# Reading a minibinder interface on Streptococcus PqqD

The binder covers a run of β-strands with exposed tyrosines and isoleucines, and reaches onto the neighbouring helices. That surface belongs to the coenzyme PQQ biosynthesis protein PqqD from Streptococcus.

Target sequence: MYTFSNNISWQKINDYIYIVNESTGQIYYLDHISKYIWEAIDNSIEISSVIQELSDTYNLNNAQLNKDVFSFLIELQKEGLLL

Starting 94-residue minibinder: NKLEKIAAALLKSMMQYPEEREKSENWKLRSFIFEKFAEKDFDVSAYLEKEYGLSPEEIKEVARYFRKEMKKVAEEEEEEEEEEEEEEEEEEEQ

The predicted pose of the binder on its target:
């Protein structure tokens, strides 16, 4: 289970998510699958369920998608956006 | 104020051409996943330093104004979506 950092602000605007890390001043945007994953975290949806839904929706290899999604989550943690 | 204008311009630039980004969803979607993972560290701070010569403190101020602009734009979008345009009418008027 992933939790948003206490030092960020984010908003959904025109089908994009914009994120500010208030500790660093870094600004990010997420779209497509990145946005979907972020929203799933916001709704407390298990990552395994997110991976399965993405695999089914986009006809993607589940094992490769698993690696890609967790790599993305690790990068969000490195950027201080997730705890 | 100059930093606030920079923050608004940055937000507008980042919002520009969203449809262009969605043109290539099948094969590019898989590349897009890898690109987004590699580009999660898009360095707006380095951009602001190079393009506008901003100091680290000024970059943090731009980020604070960017947050306010994000909230303002999101509130405006909610108001448009929520009510008065008759929900079926084209917006044309107000």
């Amino acid at each position: 289970m992933y939790t948003f950092s206490n030092n960020i602000s984010w908003q959904k605007i025109n089908d994009y998510i914009y994120i500010v890390n208030e500790s660093t001043g870094q600004i990010y945007y997420l779209d497509h699958i990145s946005k979907y994953i972020w929203e799933a975290i916001d709704n407390s949806i298990e990552i395994s369920s997110v991976i399965q839904e993405l695999s089914d929706t986009y006809n993607l290899n589940n094992a490769q998608l698993n690696k890609d999604v967790f790599s993305f989550l690790i990068e969000l943690q490195k950027e201080g956006l997730l705890l | 104020n100059k930093l606030e204008k920079i923050a608004a311009a940055l937000l507008k630039s980042m919002m520009q051409y969203p449809e262009e980004r969605e043109k290539s969803e099948n094969w590019k979607l898989r590349s897009f996943i890898f690109e987004k993972f590699a580009e999660k560290d898009f360095d707006v701070s380095a951009y602001l330093e190079k393009e506008y010569g901003l100091s680290p403190e000024e970059i943090k101020e731009v980020a604070r104004y960017f947050r306010k602009e994000m909230k303002k734009v999101a509130e405006e979008e909610e108001e448009e979506e929520e009510e008065e345009e008759e929900e079926e009418e084209e917006e044309e008027e107000q």

All structures here are models, and every effect on binding is predicted from them rather than measured. Each design is made from the best so far, the working design, and compared with it. Mutated residues are always the binder's.

## The binder's helices against the strands

Threonine in place of Ile59, with glutamine in place of Val73, ranks lower. Ile59 only grazes target Gly25, while Val73 packs on target Ile13. The mutant yields no reliable pose, so its contacts cannot explain the drop.

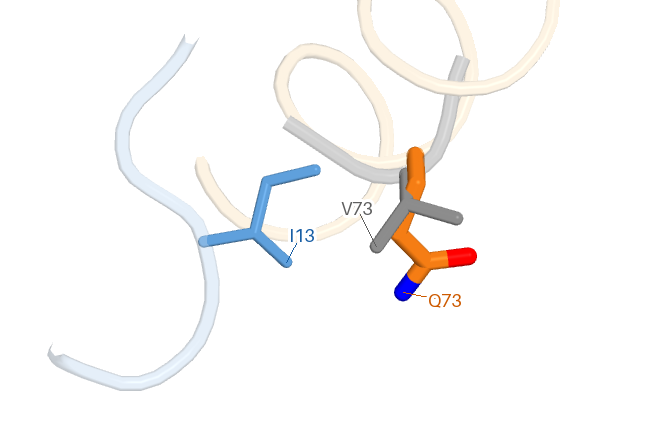
Glutamine in place of Val73 near target Ile13, with the old side chain gray, the new one orange and target residues blue. Here and below, any dashes link polar atoms that lie close in one sampled model; a bond that most other predictions lack is treated as absent in the text.

With alanine in place of Pro18, predicted affinity is higher, and this becomes the working design. Proline packs on target Tyr16. Alanine keeps that contact, adds a backbone hydrogen bond to it and reaches target Tyr29. Alanine suits a helix better than proline, which may help helix 1 settle against these rings.

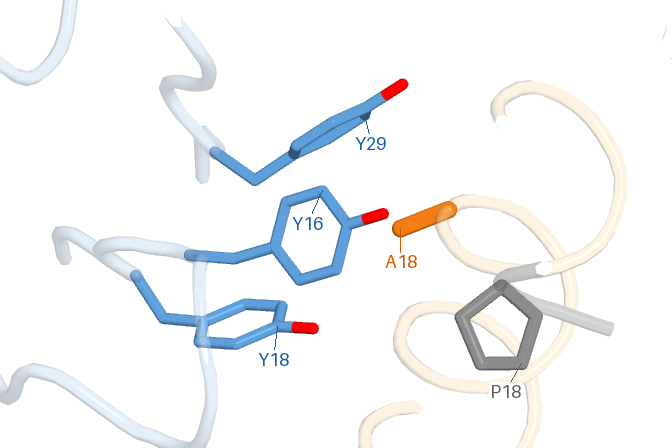
Alanine in place of Pro18, with target Tyr16, Tyr18 and Tyr29.

Threonine in place of Met14 and proline in place of Ser45 together rank higher and are carried forward. Methionine spans target Tyr18, Ile27 and Tyr29; threonine keeps only Tyr18, and binder Leu10 picks up Ile27. Proline trades serine's hydrogen bond to target Gln26 for packing on Gly25 and Gln26. Either mutation could account for the gain.

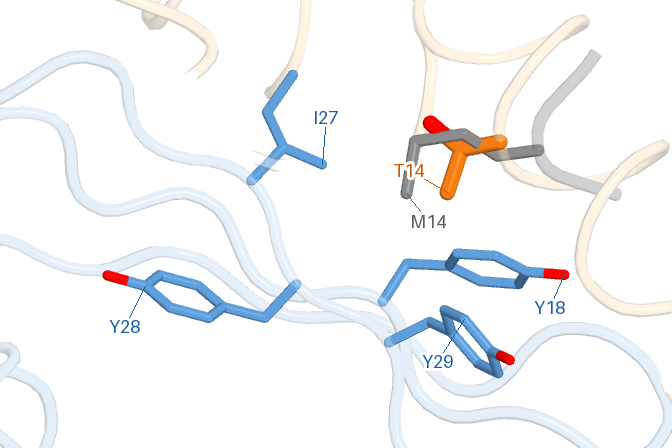
Threonine in place of Met14, with target Tyr18, Ile27, Tyr28 and Tyr29.

Predicted affinity is lower with arginine in place of Glu22, valine in place of Phe37, phenylalanine in place of Ala63 and tryptophan in place of Arg64. Arginine swaps a hydrogen bond to target His32 for a salt bridge with target Asp15. Valine packs on target Tyr28 and phenylalanine on Val20 and Gly25, while tryptophan finds no lasting partner. Binder Val44 and Pro45 lose interactions with target Gln26, which may outweigh those additions.

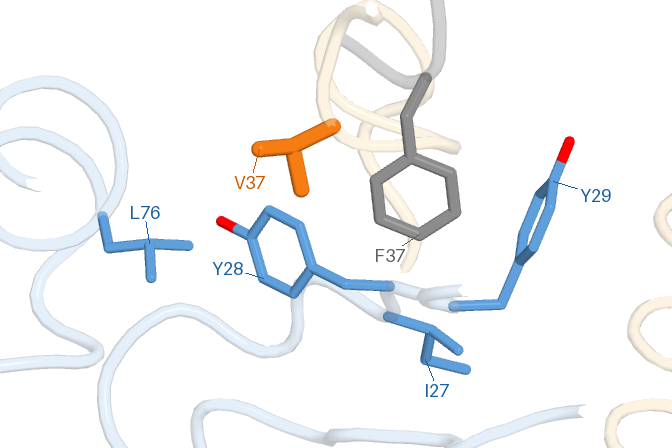
Valine in place of Phe37, with target Ile27, Tyr28, Tyr29 and Leu76.

## Helix 1 and the long loop

A design with methionine in place of Glu19, leucine in place of Glu22, isoleucine in place of Phe37 and asparagine in place of Asp43 ranks about level and is not kept. Leucine packs on target Tyr16, shedding both the His32 hydrogen bond and a like charge near target Asp31. Isoleucine reaches target Phe72, and the other two remain peripheral. Gains and losses may simply cancel.

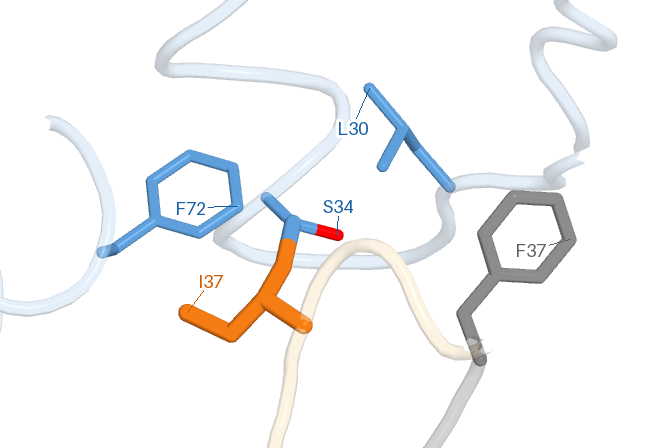
Isoleucine in place of Phe37, with target Leu30, Ser34 and Phe72.

Asparagine in place of Tyr17, tyrosine in place of Phe42, leucine in place of Pro45 and leucine in place of Val73 give much lower predicted affinity. The binder shifts, position 17 stops packing on target Tyr29, and positions 42 and 45 lose a backbone hydrogen bond and packing, respectively, at target Gln26. Leu73 still meets target Ile13, so the other changes look more suspect.

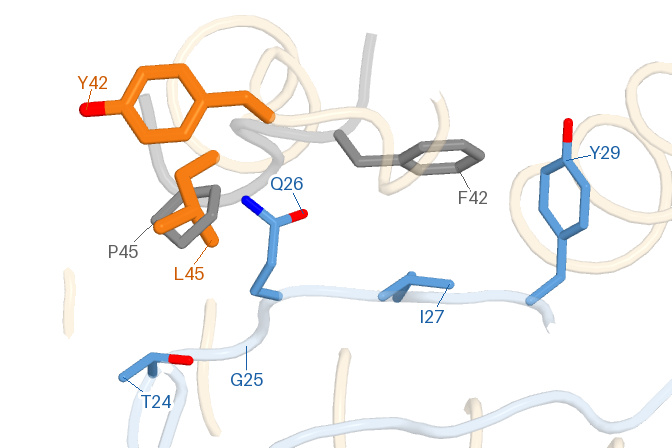
Leucine in place of Pro45 and tyrosine in place of Phe42, with target Thr24, Gly25, Gln26, Ile27 and Tyr29.

Proline in place of Phe32 ranks higher and joins the working design. Neither residue touches the target consistently, so contacts do not explain this. Proline restricts the backbone and might steady the loop.

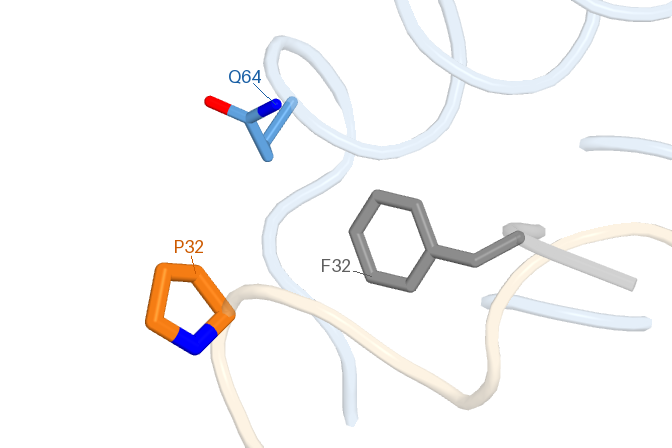
Proline in place of Phe32, with target Gln64.

Predicted affinity is lower for phenylalanine in place of Ala18 with alanine in place of Glu19. The ring adds packing on target Tyr18, but the backbone hydrogen bond to target Tyr16 disappears, as does binder Glu22's bond to target His32. Position 19 has little contact to lose, so crowding at 18 is the likelier cause.

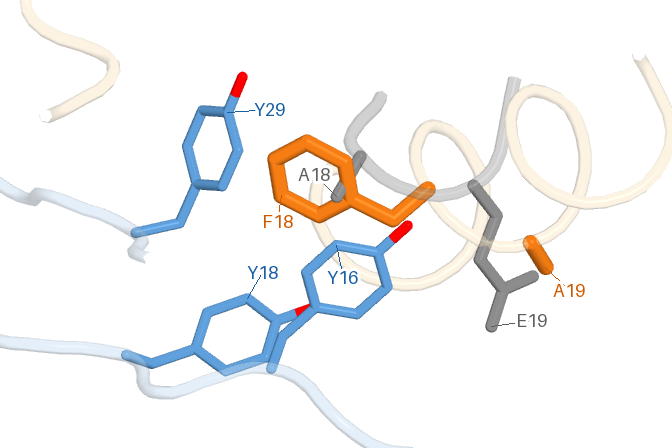
Phenylalanine in place of Ala18 and alanine in place of Glu19, with target Tyr16, Tyr18 and Tyr29.

## The rim of the interface

Serine in place of Asp43 leaves predicted affinity essentially unchanged. Both merely brush target Gln26, and losing binder Lys40's salt bridge to target Glu79 has no evident cost.

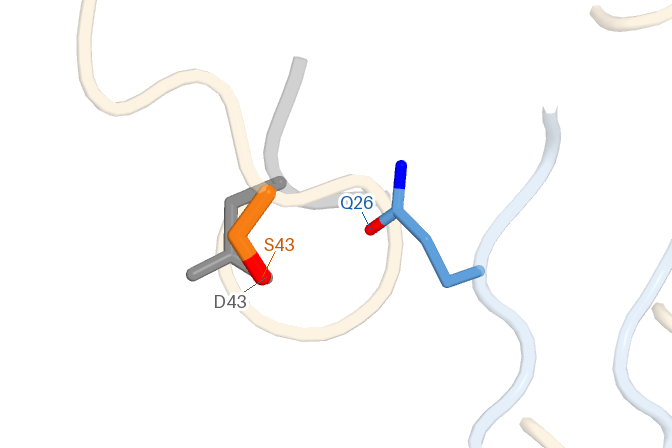
Serine in place of Asp43, with target Gln26.

Alanine in place of Glu77 also ranks about the same. Both sit at the fringe of target Ile13 and Asn14, where the charge seems dispensable.

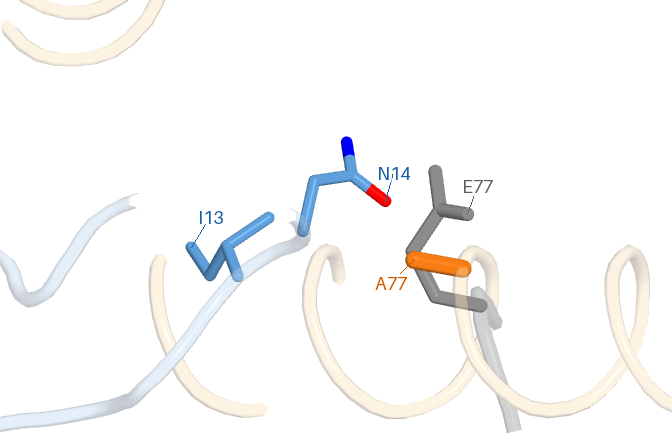
Alanine in place of Glu77, with target Ile13 and Asn14.

With tyrosine in place of Glu77, the ranking again holds steady. The ring does pack on target Ile13, but perhaps stays too exposed to contribute much.

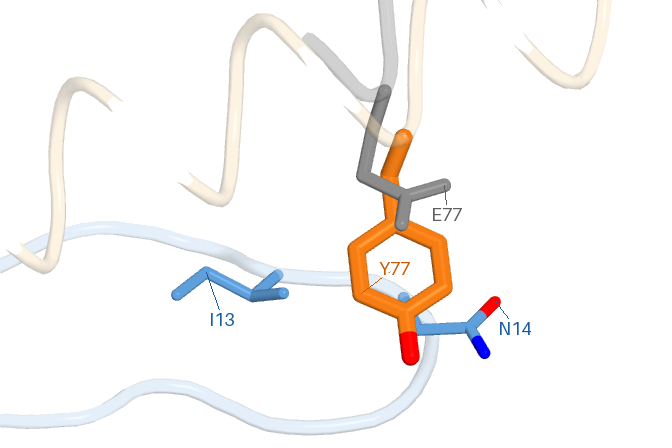
Tyrosine in place of Glu77, with target Ile13 and Asn14.

Glycine in place of Glu35 makes little difference to predicted affinity. It removes a negative charge near target Asp31, though added flexibility may offset that relief. None of these rim mutations is kept.

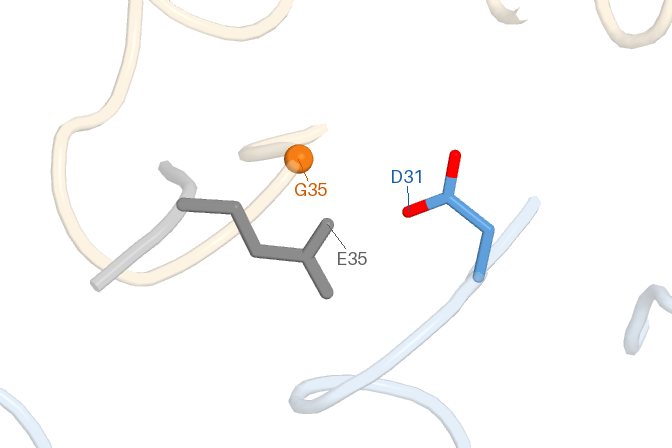
Glycine in place of Glu35, with target Asp31.

## Helix 3 and the loop beside the target's helices

A design with methionine in place of Phe34, asparagine in place of Ile59, leucine in place of Phe66 and methionine in place of Arg67 ranks far lower. Position 34 moves from target Ile33, Leu65 and Asp68 to Ser71 and Phe72, and position 59 loses its marginal contact. Leu66 still meets target Val20 and Ile27. Met67 cannot form arginine's salt bridge to target Glu22, although binder Arg64 takes that over. Losing two aromatic rings is a plausible, untested cause.

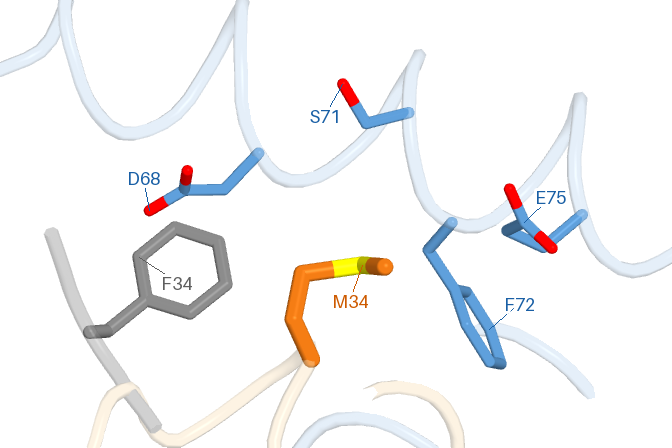
Methionine in place of Phe34, with target Asp68, Ser71, Phe72 and Glu75.

Predicted affinity is also far lower with methionine in place of Phe34, glycine in place of Lys40, serine in place of Pro45 and leucine in place of Met70. Met34 again relocates, to target Phe72 and Glu75. Glycine gives up lysine's packing and its salt bridge to target Glu79, and serine exchanges proline's packing for a bond to target Thr24's backbone. Leucine keeps target Gln11 and Tyr18 but misses Ser9 and Trp10, which the longer methionine reaches. Both of these large drops share Met34, but it is never tried alone.

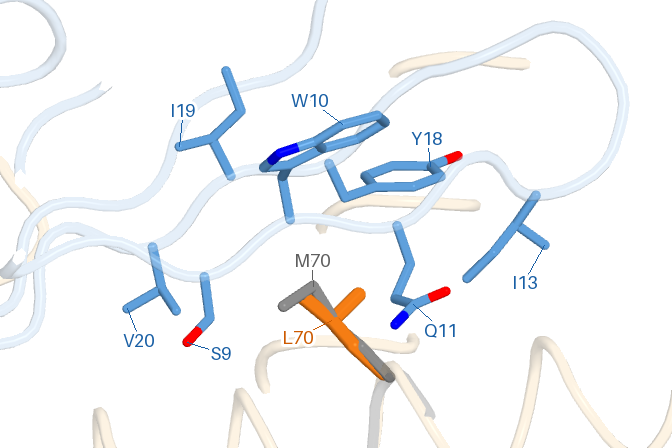
Leucine in place of Met70, with target Ser9, Trp10, Gln11, Ile13, Tyr18, Ile19 and Val20.

## Along the target's Gln26–Tyr29 strand

Glutamine in place of Tyr17, arginine in place of Ile33, tyrosine in place of Glu35 and threonine in place of Val44 rank higher, and all enter the working design. The binder repositions. Gln17 largely lets go of target Tyr29, while Tyr35 packs on it and pairs with its backbone, replacing the charge near target Asp31. Arg33, unlike the peripheral isoleucine, makes a backbone hydrogen bond to target Ser34.

Threonine has valine's shape plus a hydroxyl: it retains packing on target Gln26 and Ile27 and hydrogen-bonds to both. Binder Pro32 now meets target Ile33 and Ile37. Better pairing along the strand probably helps, though no single mutation can be credited.

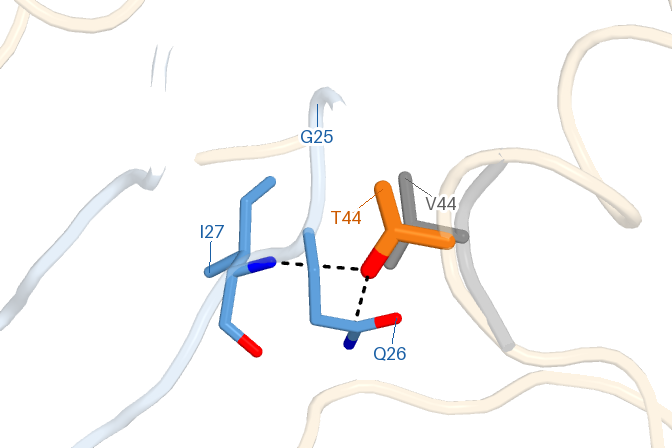
Threonine in place of Val44, with target Gly25, Gln26 and Ile27.

With isoleucine in place of Ala18 and histidine in place of Pro45, predicted affinity is much lower. Like phenylalanine, isoleucine gains target Tyr18 but forfeits the backbone bond to Tyr16. Histidine scarcely reaches target Gln26, where proline packs, and binder Phe37 loses its backbone bond there. Both sites appear to prefer compact residues.

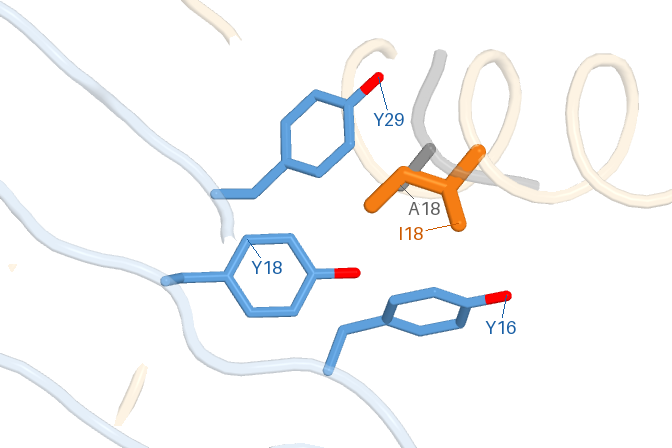
Isoleucine in place of Ala18, with target Tyr16, Tyr18 and Tyr29.

Leucine in place of Arg30 ranks lower. Arginine only skims target Ile33, and leucine target Tyr58, yet the pose changes and binder Pro32 comes off target Ile33 and Ile37. The effect seems indirect, through placement of the loop.

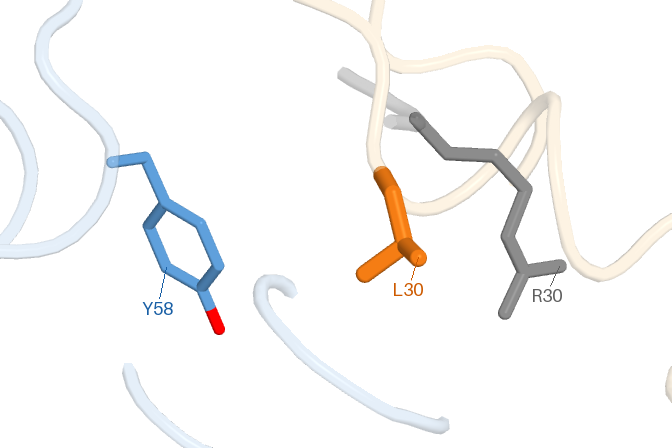
Leucine in place of Arg30, with target Tyr58.

Lysine in place of Ser31 leaves the ranking about where it is and is not adopted. Both pack on target Asp68, and the opposite charges form no salt bridge.

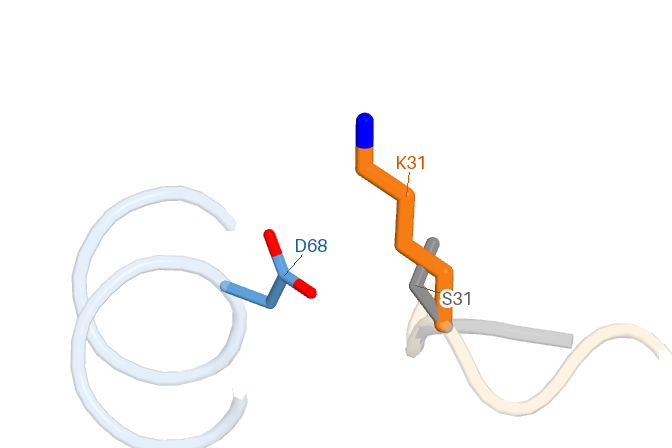
Lysine in place of Ser31, with target Asp68.

## What this surface asks of a binder

The best design carries Thr14, Gln17, Ala18, Pro32, Arg33, Tyr35, Thr44 and Pro45. It ranks far higher than the start, and its interface is modelled with confidence.

Final sequence: NKLEKIAAALLKSTMQQAEEREKSENWKLRSPRFYKFAEKDFDTPAYLEKEYGLSPEEIKEVARYFRKEMKKVAEEEEEEEEEEEEEEEEEEEQ

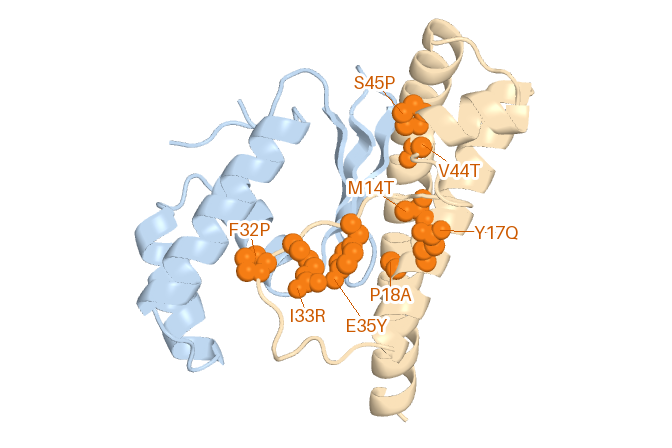
The final complex, with the target pale blue, the binder pale orange and side chains that differ from the start as orange spheres.

On helix 1, the predictions favor a small residue at 18, with alanine fitting against target Tyr16 and Tyr29, while Leu10, Thr14 and Met15 cover target Tyr18 and Ile27 between them.

In the loop, they favor proline at 32 and keeping Arg30. The best model sets aromatic Phe34 among target Tyr28, Phe72 and Leu76, and binder Lys36 against target Glu79. Binder Tyr35 and Phe37 pair backbones with target Tyr29 and Ile27, and compact Thr44 and Pro45 hold target Gln26 at the start of helix 2.

On helix 3, the top-ranked design retains hydrophobic Phe66, Met70 and Val73 over the strands, with Arg67 pairing with target Glu22.

The predictions argue against bulk at 18 and against replacing Pro45 or Phe34, though that evidence comes from combined mutations. The substitutions tried at 31, 43 and 77 change little, and extra packing or a complementary charge at the rim does not by itself raise predicted affinity.